Engineer: The target is an ankyrin repeat protein from Caenorhabditis: MPAAAEEKATAMLLQCIENGRVDILCSILSQMKNKADFHEQVDVICCSEGTLLHIAVTLDSTDTVSALLANGVNACVQNNEGKTAFQCCKSDAVRNAFVQEVLRAITMSK

The starting design is a 77-residue minibinder: SLKKIIQKLMLRLEPLEAHVERKASKGKISEKEKEFLLKIIEKLREVLKSIKNPEEYEEKKEKIMKDLKKIAKDIKD

The two are predicted to dock like this:
Amino acid sequence: MPAAAEEKATAMLLQCIENGRVDILCSILSQMKNKADFHEQVDVICCSEGTLLHIAVTLDSTDTVSALLANGVNACVQNNEGKTAFQCCKSDAVRNAFVQEVLRAITMSK
Amino acid sequence: SLKKIIQKLMLRLEPLEAHVERKASKGKISEKEKEFLLKIIEKLREVLKSIKNPEEYEEKKEKIMKDLKKIAKDIKD
């Protein structure tokens, strides 16, 4: 079924995040960015924490958060508690990953 | 879409505000600089909330981006 194929890509990305394989995560994301269904696969609520970005924040993984943000995942998605991933941050290091991405986006945008 | 553009801009203000406060608490910017930057952020929040259609956004977007770039420049160091 098409839904099963889409969940396979999300599950693969989730496994990279949970295992700390940022190198593999970035490789997969780089190949996915040019596909029309990129956001449908990376921005979906996929667990109780929320999206892949919410999970990375919950794991307090600065490198994973930076990689996801640099590859264009949607930081505006709210989880089932109504919170964005930024609102779930536990450490200043992870918060700073969001700040650096915002600064980059503002400086380089348009 | 307009709704997504406004939401994106509104959500960028939260990390910037937190960073301004953090830099001030560490003595990296003065209280005067903190107050100035926080006032710009609140003005941007009010402007963004007031925009109801694409024509209003087009009229205001250059000022919004100029203010965002000013904040980014001032807290980058």

Where do they meet?

Analyst: The binder's first helix lies across a mostly nonpolar target patch that includes Cys76, Phe86, Val99 and Val102, while its third helix reaches target Leu103 and Ile106. Every structure and effect on binding here is a computational prediction, not a measurement.

Engineer: Binder Leu11 rests on target Cys76 and Thr84, and Pro15 on target Phe86, Val99 and Val102. Will the target be bound less tightly after L11E/P15A?

Analyst: Yes, far less tightly in the prediction, with no reliable placement of the binder. A charge against nonpolar surface or the loss of proline's ring could each be responsible.

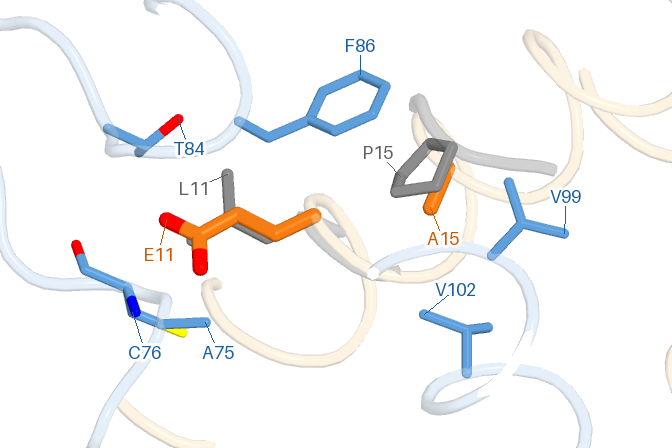
L11E/P15A overlaid on the earlier pose near target Cys76, Phe86 and Val102, with old side chains gray, new ones orange and target residues blue. Throughout, dashed lines are the polar contacts of just the one model drawn; the discussion ignores those that don't recur across predictions.

Engineer: Binder Ala18 touches target Phe86, while Glu35, in the second helix, has no lasting contact. Suppose someone swapped in A18Y/E35R. Would that be an upgrade?

Analyst: Yes, a large predicted upgrade, and it becomes the running best. Tyr18 covers target Phe86, Arg95 and Val99 and hydrogen-bonds to Asp92. Binder Asp77 gains a hydrogen bond to target Gln100. Arg35 stays off the interface, so the tyrosine's reach is the likelier cause.

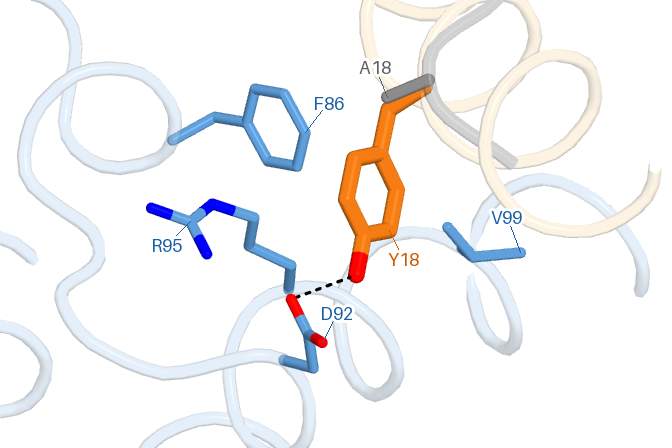
A18Y with target Phe86, Asp92, Arg95 and Val99.

Engineer: Is the M10L/Y18A variant, which changes noncontacting Met10 and removes that ring, a poorer binder than the running best?

Analyst: Yes, it is predicted to be much poorer. Ala18 reaches only target Phe86, and the bonds to Asp92 and Gln100 disappear. Leu10 stays clear of the target, which again points to position 18.

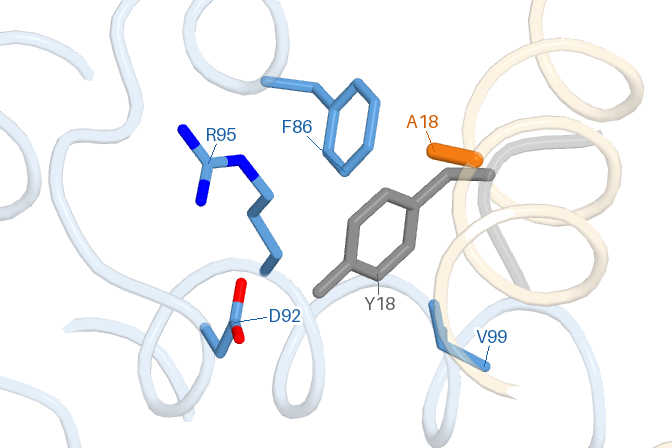
Y18A with target Phe86, Asp92, Arg95 and Val99.

Engineer: Binder Glu14 leans on target Phe86 and hydrogen-bonds to Gln87, and Ala72 meets target Ile106. Judge E14K/A72G: does binding drop?

Analyst: Yes, predicted binding drops steeply, leaving no trustworthy pose. Lysine may disrupt the bond to Gln87, and glycine may loosen the third helix, but their effects can't be separated.

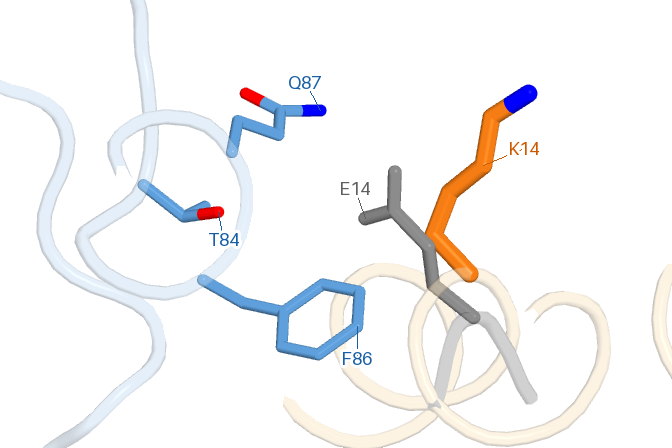
E14K overlaid on the earlier pose, with target Thr84, Phe86 and Gln87.

Engineer: Binder Leu16 sits against target Val102 and Ile106, and Leu68 against Ile106 too. If L16Y/L68I were made, would binding suffer?

Analyst: Yes, it is expected to suffer badly, and the binder finds no convincing position. Tyrosine may be the wrong shape for a space that suits leucine, though Ile68 could contribute.

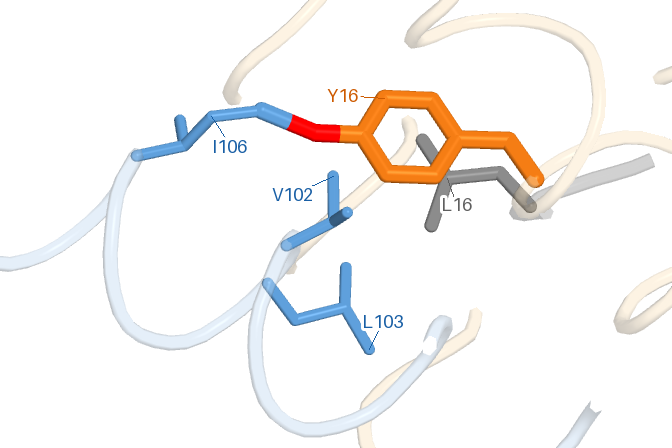
L16Y with target Val102, Leu103 and Ile106.

Engineer: Binder Arg22 forms a salt bridge with target Asp92. Lys69 touches target Ile106 and hydrogen-bonds to the Ser109 backbone. Will the target be bound less tightly after R22F/K69H?

Analyst: No, about equally tightly as modelled, so the running best stays. Phe22 merely rests against Asp92, and the bond to target Gln100 goes. His69 bonds to the backbone of Ile106 and Ser109 and touches Lys110, perhaps compensating.

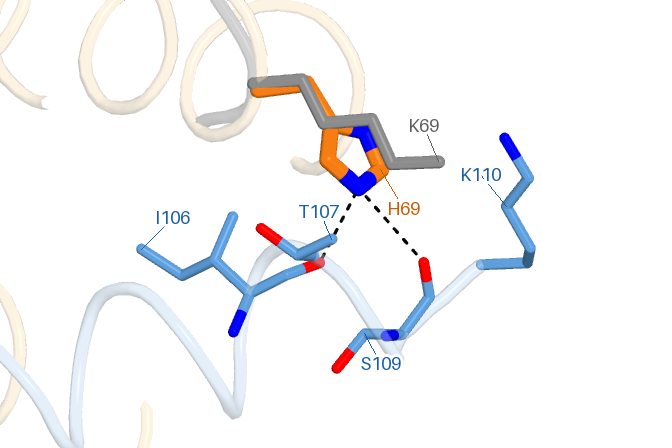
K69H with target Ile106, Ser109 and Lys110.

Engineer: Binder Lys8 grazes target Cys76, and Leu16 still meets Val102 and Ile106. Would swapping in K8E/L16F be an upgrade?

Analyst: No, a large predicted downgrade. Glu8 touches Cys76 and Phe16 adds target Leu103, but binder Ala72 leaves Ile106 and Asp77 loses its bond. The ring may wedge the third helix away, although the charge reversal could also matter.

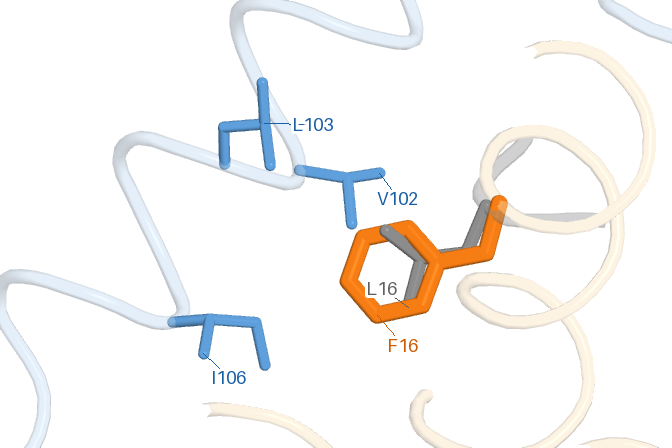
L16F with target Val102, Leu103 and Ile106.

Engineer: In the running best, Leu11 contacts target Ala75 and Cys76, and Arg12 contacts target Val102. Is the L11Y/R12Q variant a poorer binder?

Analyst: No, it is predicted to be better, and becomes the running best. Tyr11 keeps both contacts and extends to Val102, which Gln12 also touches, while binder Ile75 settles on target Leu103. The ring plausibly covers more nonpolar surface, though glutamine may help too.

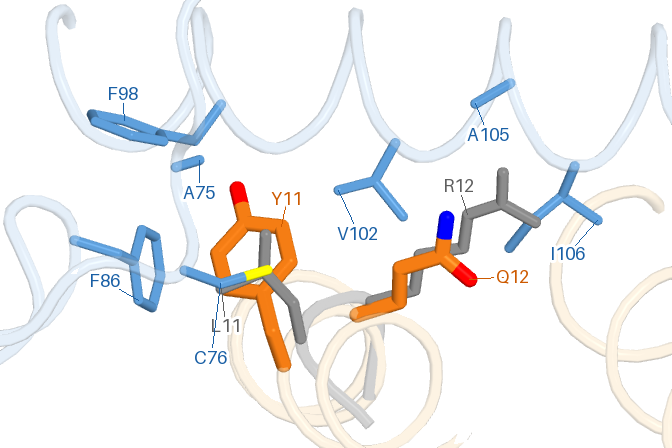
L11Y/R12Q with target Ala75, Cys76 and Val102.

Engineer: Binder Glu21 has no regular target contact, and Lys76, in the terminal loop, only brushes target Leu103. Judge E21K/K76T: does binding drop?

Analyst: No, it holds steady in the prediction. Lys21 stays off the target and Thr76 remains marginal, so both sites seem peripheral. The bond to target Gln100 lapses without evident cost, and the running best stands.

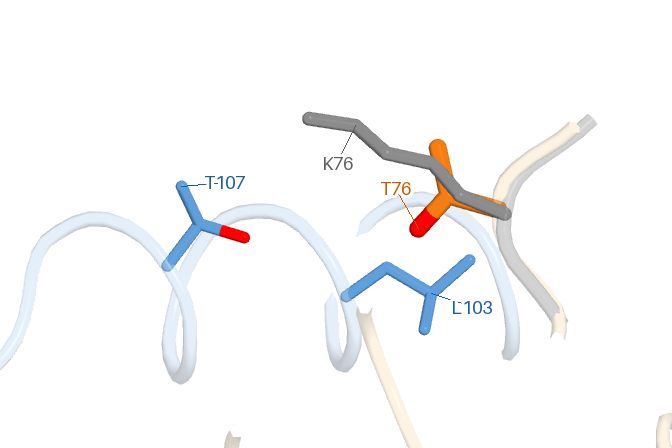
K76T with target Leu103 and Thr107.

Engineer: Binder Gln7 touches target Cys76, and Ser25 makes no consistent contact. With Q7T/S25R, would binding suffer?

Analyst: No, it is expected to stay level, so neither is kept. Thr7 still reaches Cys76 and Arg25 finds no partner, suggesting a shorter side chain suffices at 7.

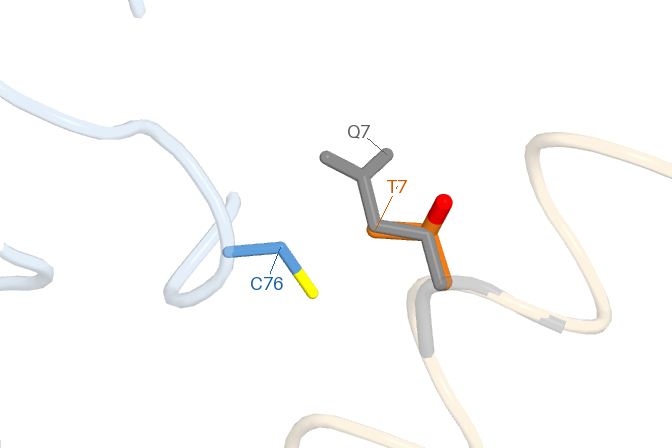
Q7T with target Cys76.

Engineer: Binder Lys8 now rests on target Cys76, and Leu68 on Ile106. Will the target be bound less tightly after K8T/L68M?

Analyst: No, the computed binding is much the same, and the running best stays. Thr8 only skims Cys76, while binder Tyr11 and Pro15 pick up target Phe98. Met68 keeps Ile106, probably because it offers similar nonpolar bulk.

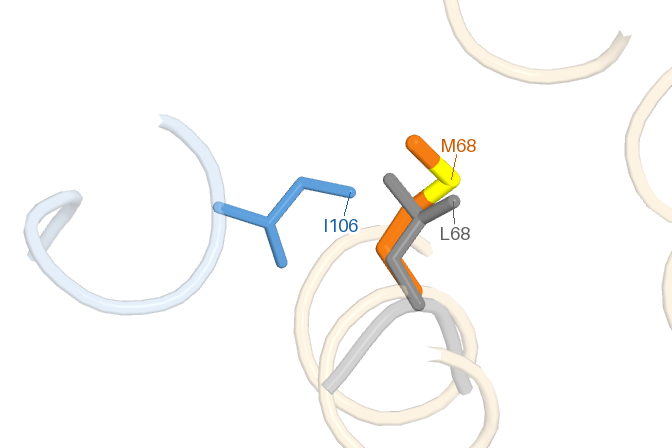
L68M with target Ile106.

Engineer: Suppose L68V/I75V trimmed the binder side chains facing target Ile106 and Leu103. Would that be an upgrade?

Analyst: No, more of a wash in the prediction, and it isn't kept. Val68 holds Ile106, Val75 hardly reaches Leu103, and binder Arg22 regains its salt bridge to target Asp92. These third-helix positions appear to tolerate smaller side chains.

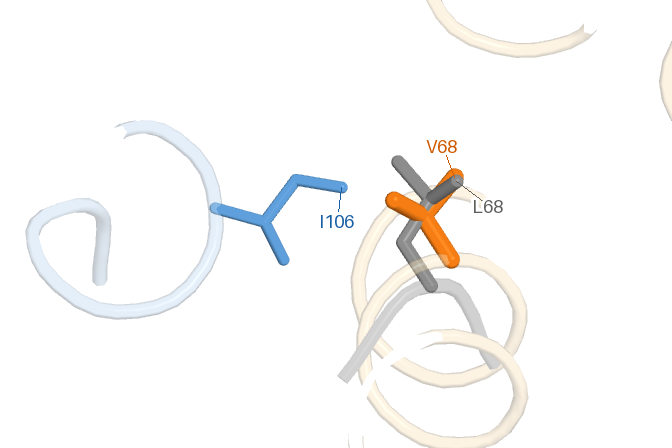
L68V with target Ile106.

Engineer: Binder Tyr11 spans target Ala75, Cys76 and Val102, while Lys69 meets Ile106 and the Ser109 backbone. Is Y11L/K69H a poorer binder than the running best?

Analyst: Yes, poorer as modelled. Leu11 loses Val102, and His69 bonds to the Ile106 backbone instead of Ser109. Since His69 was tolerated earlier, the missing ring is the likelier cause.

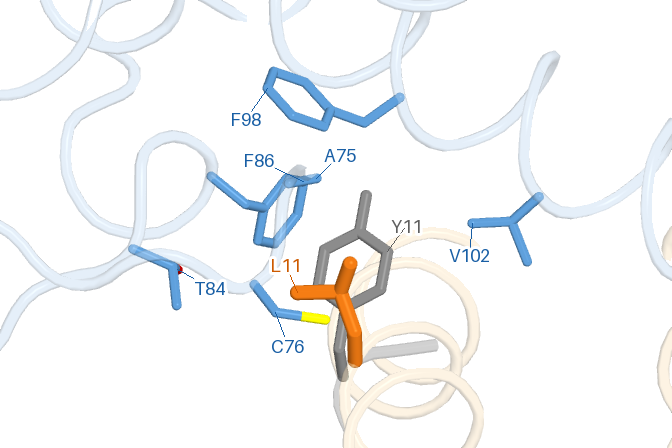
Y11L with target Ala75, Cys76 and Val102.

Engineer: Binder Glu14 contacts target Phe86 and Gln87, and Leu16 contacts Val102 and Ile106. Judge E14M/L16F: does binding drop?

Analyst: Yes, predicted binding drops sharply, and the binder sits differently. Met14 moves onto target Ala75, Cys76, Phe86, Phe98 and Val102, while Phe16 leaves the interface. Losing the bond to Gln87 or misfitting position 16 could explain the shift.

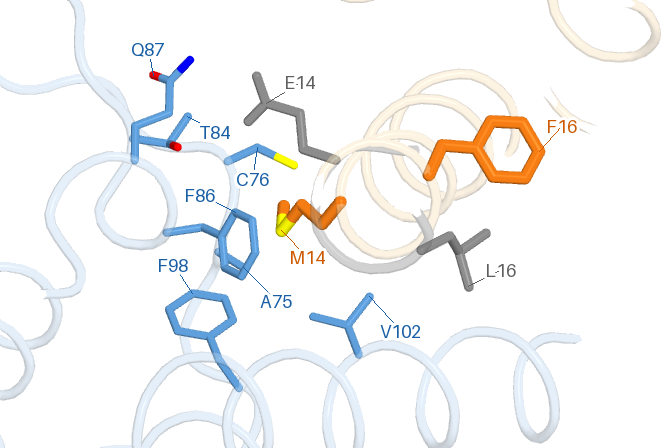
E14M/L16F with target Phe86, Gln87, Phe98 and Val102.

Engineer: Binder His19 lies against target Val99, and Lys69 against Ile106 and Ser109. If H19Y/K69H were made, would binding suffer?

Analyst: No, it is expected to hold steady, leaving the running best in place. Tyr19 keeps Val99, so either ring seems adequate. His69 bonds to the backbone of Ile106 and Ser109, perhaps offsetting contacts lost by binder Ala72 and Asp77.

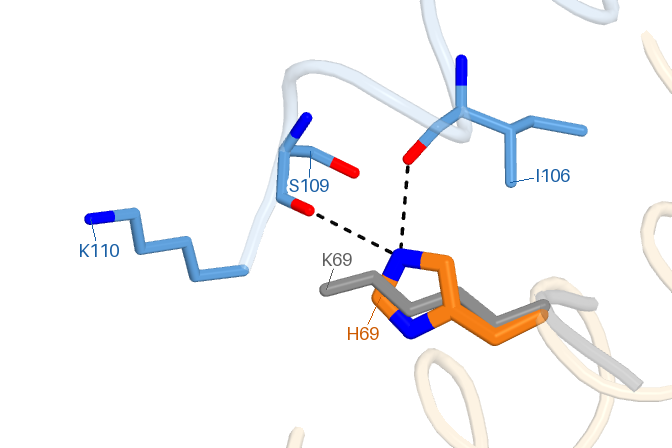
K69H with target Ile106, Ser109 and Lys110.

Engineer: Binder Tyr11 reaches from target Ala75 to Val102, and Tyr18 from Phe86 to Asp92. Will the target be bound less tightly after Y11L/Y18A?

Analyst: Yes, far less tightly by prediction. Leu11 retains only Cys76 and Ala18 only Phe86, while contacts with target Leu103 and Gln100 vanish. The fall exceeds that with Y11L/K69H, consistent with Tyr18 being a major anchor.

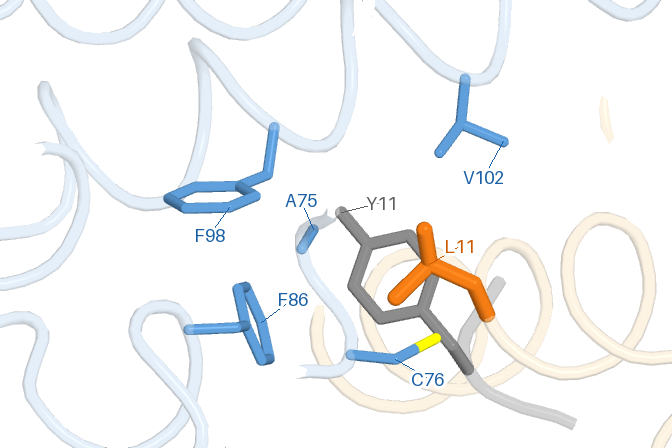
Y11L with target Ala75, Cys76, Phe86 and Val102.

Engineer: Binder Gln12 and Leu16 share target Val102, and Leu16 also meets Ile106. Would Q12L/L16V be an upgrade?

Analyst: No, a large computed downgrade. Leu12 shifts to target Cys76, Val16 just grazes Leu103 and Ile106, and binder Tyr11 slides toward target Gln78 and Thr84. Smaller and larger replacements for Leu16 both fare badly, suggesting a shape requirement, though each came with another substitution.

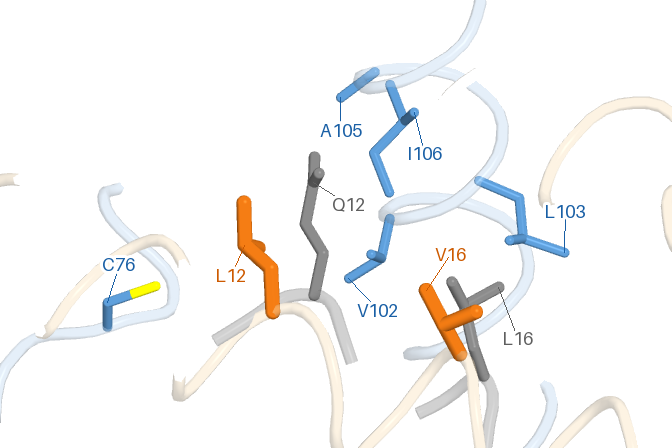
Q12L/L16V with target Cys76, Val102, Leu103 and Ile106.

Engineer: Binder Lys8 and Tyr11 both touch target Cys76, with Tyr11 also covering Ala75 and Val102. Is K8T/Y11L a poorer binder?

Analyst: Yes, it is predicted to be poorer. Thr8 skims Cys76, and Leu11 meets only Cys76 and Thr84. Thr8 was tolerated before, so this again implicates the lost tyrosine.

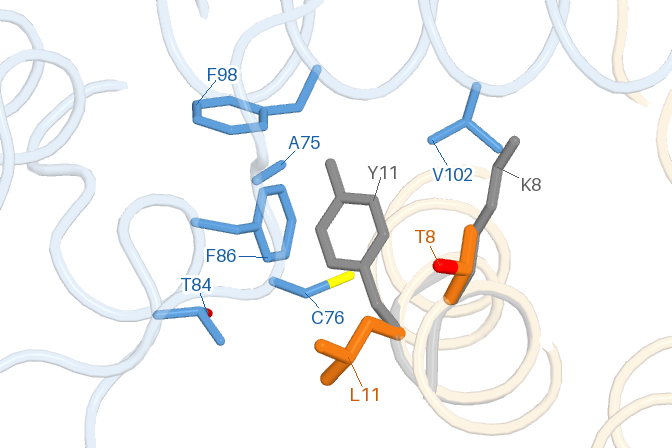
K8T/Y11L with target Ala75, Cys76, Thr84 and Val102.

Engineer: Which design is best overall?

Analyst: The one carrying L11Y/R12Q/A18Y/E35R, predicted to bind far better than the start, with a confidently modelled interface: SLKKIIQKLMYQLEPLEYHVERKASKGKISEKEKRFLLKIIEKLREVLKSIKNPEEYEEKKEKIMKDLKKIAKDIKD

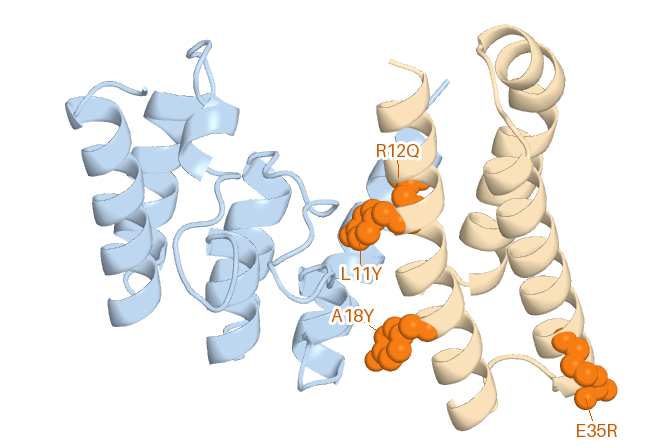
The final complex, with the target pale blue, the binder pale orange and side chains that differ from the start as orange spheres.

Engineer: What does this target want from a binder?

Analyst: The predictions favor a first helix anchored by two tyrosines. Binder Tyr18 covers target Phe86, Arg95 and Val99 while bonding to Asp92, and Tyr11 links target Ala75 and Cys76 to Val102. Between them, the favored designs keep Glu14 bonded to target Gln87, Pro15 on the nonpolar patch, and Leu16 against Val102 and Ile106.

The third helix seems more forgiving around target Ile106, accepting leucine, methionine or valine at 68 and lysine or histidine at 69. The predictions argue against shrinking either tyrosine or resizing Leu16. They also caution against a negative charge at 11, replacing Glu14 or Pro15, and glycine at 72, though all of this evidence comes from paired substitutions.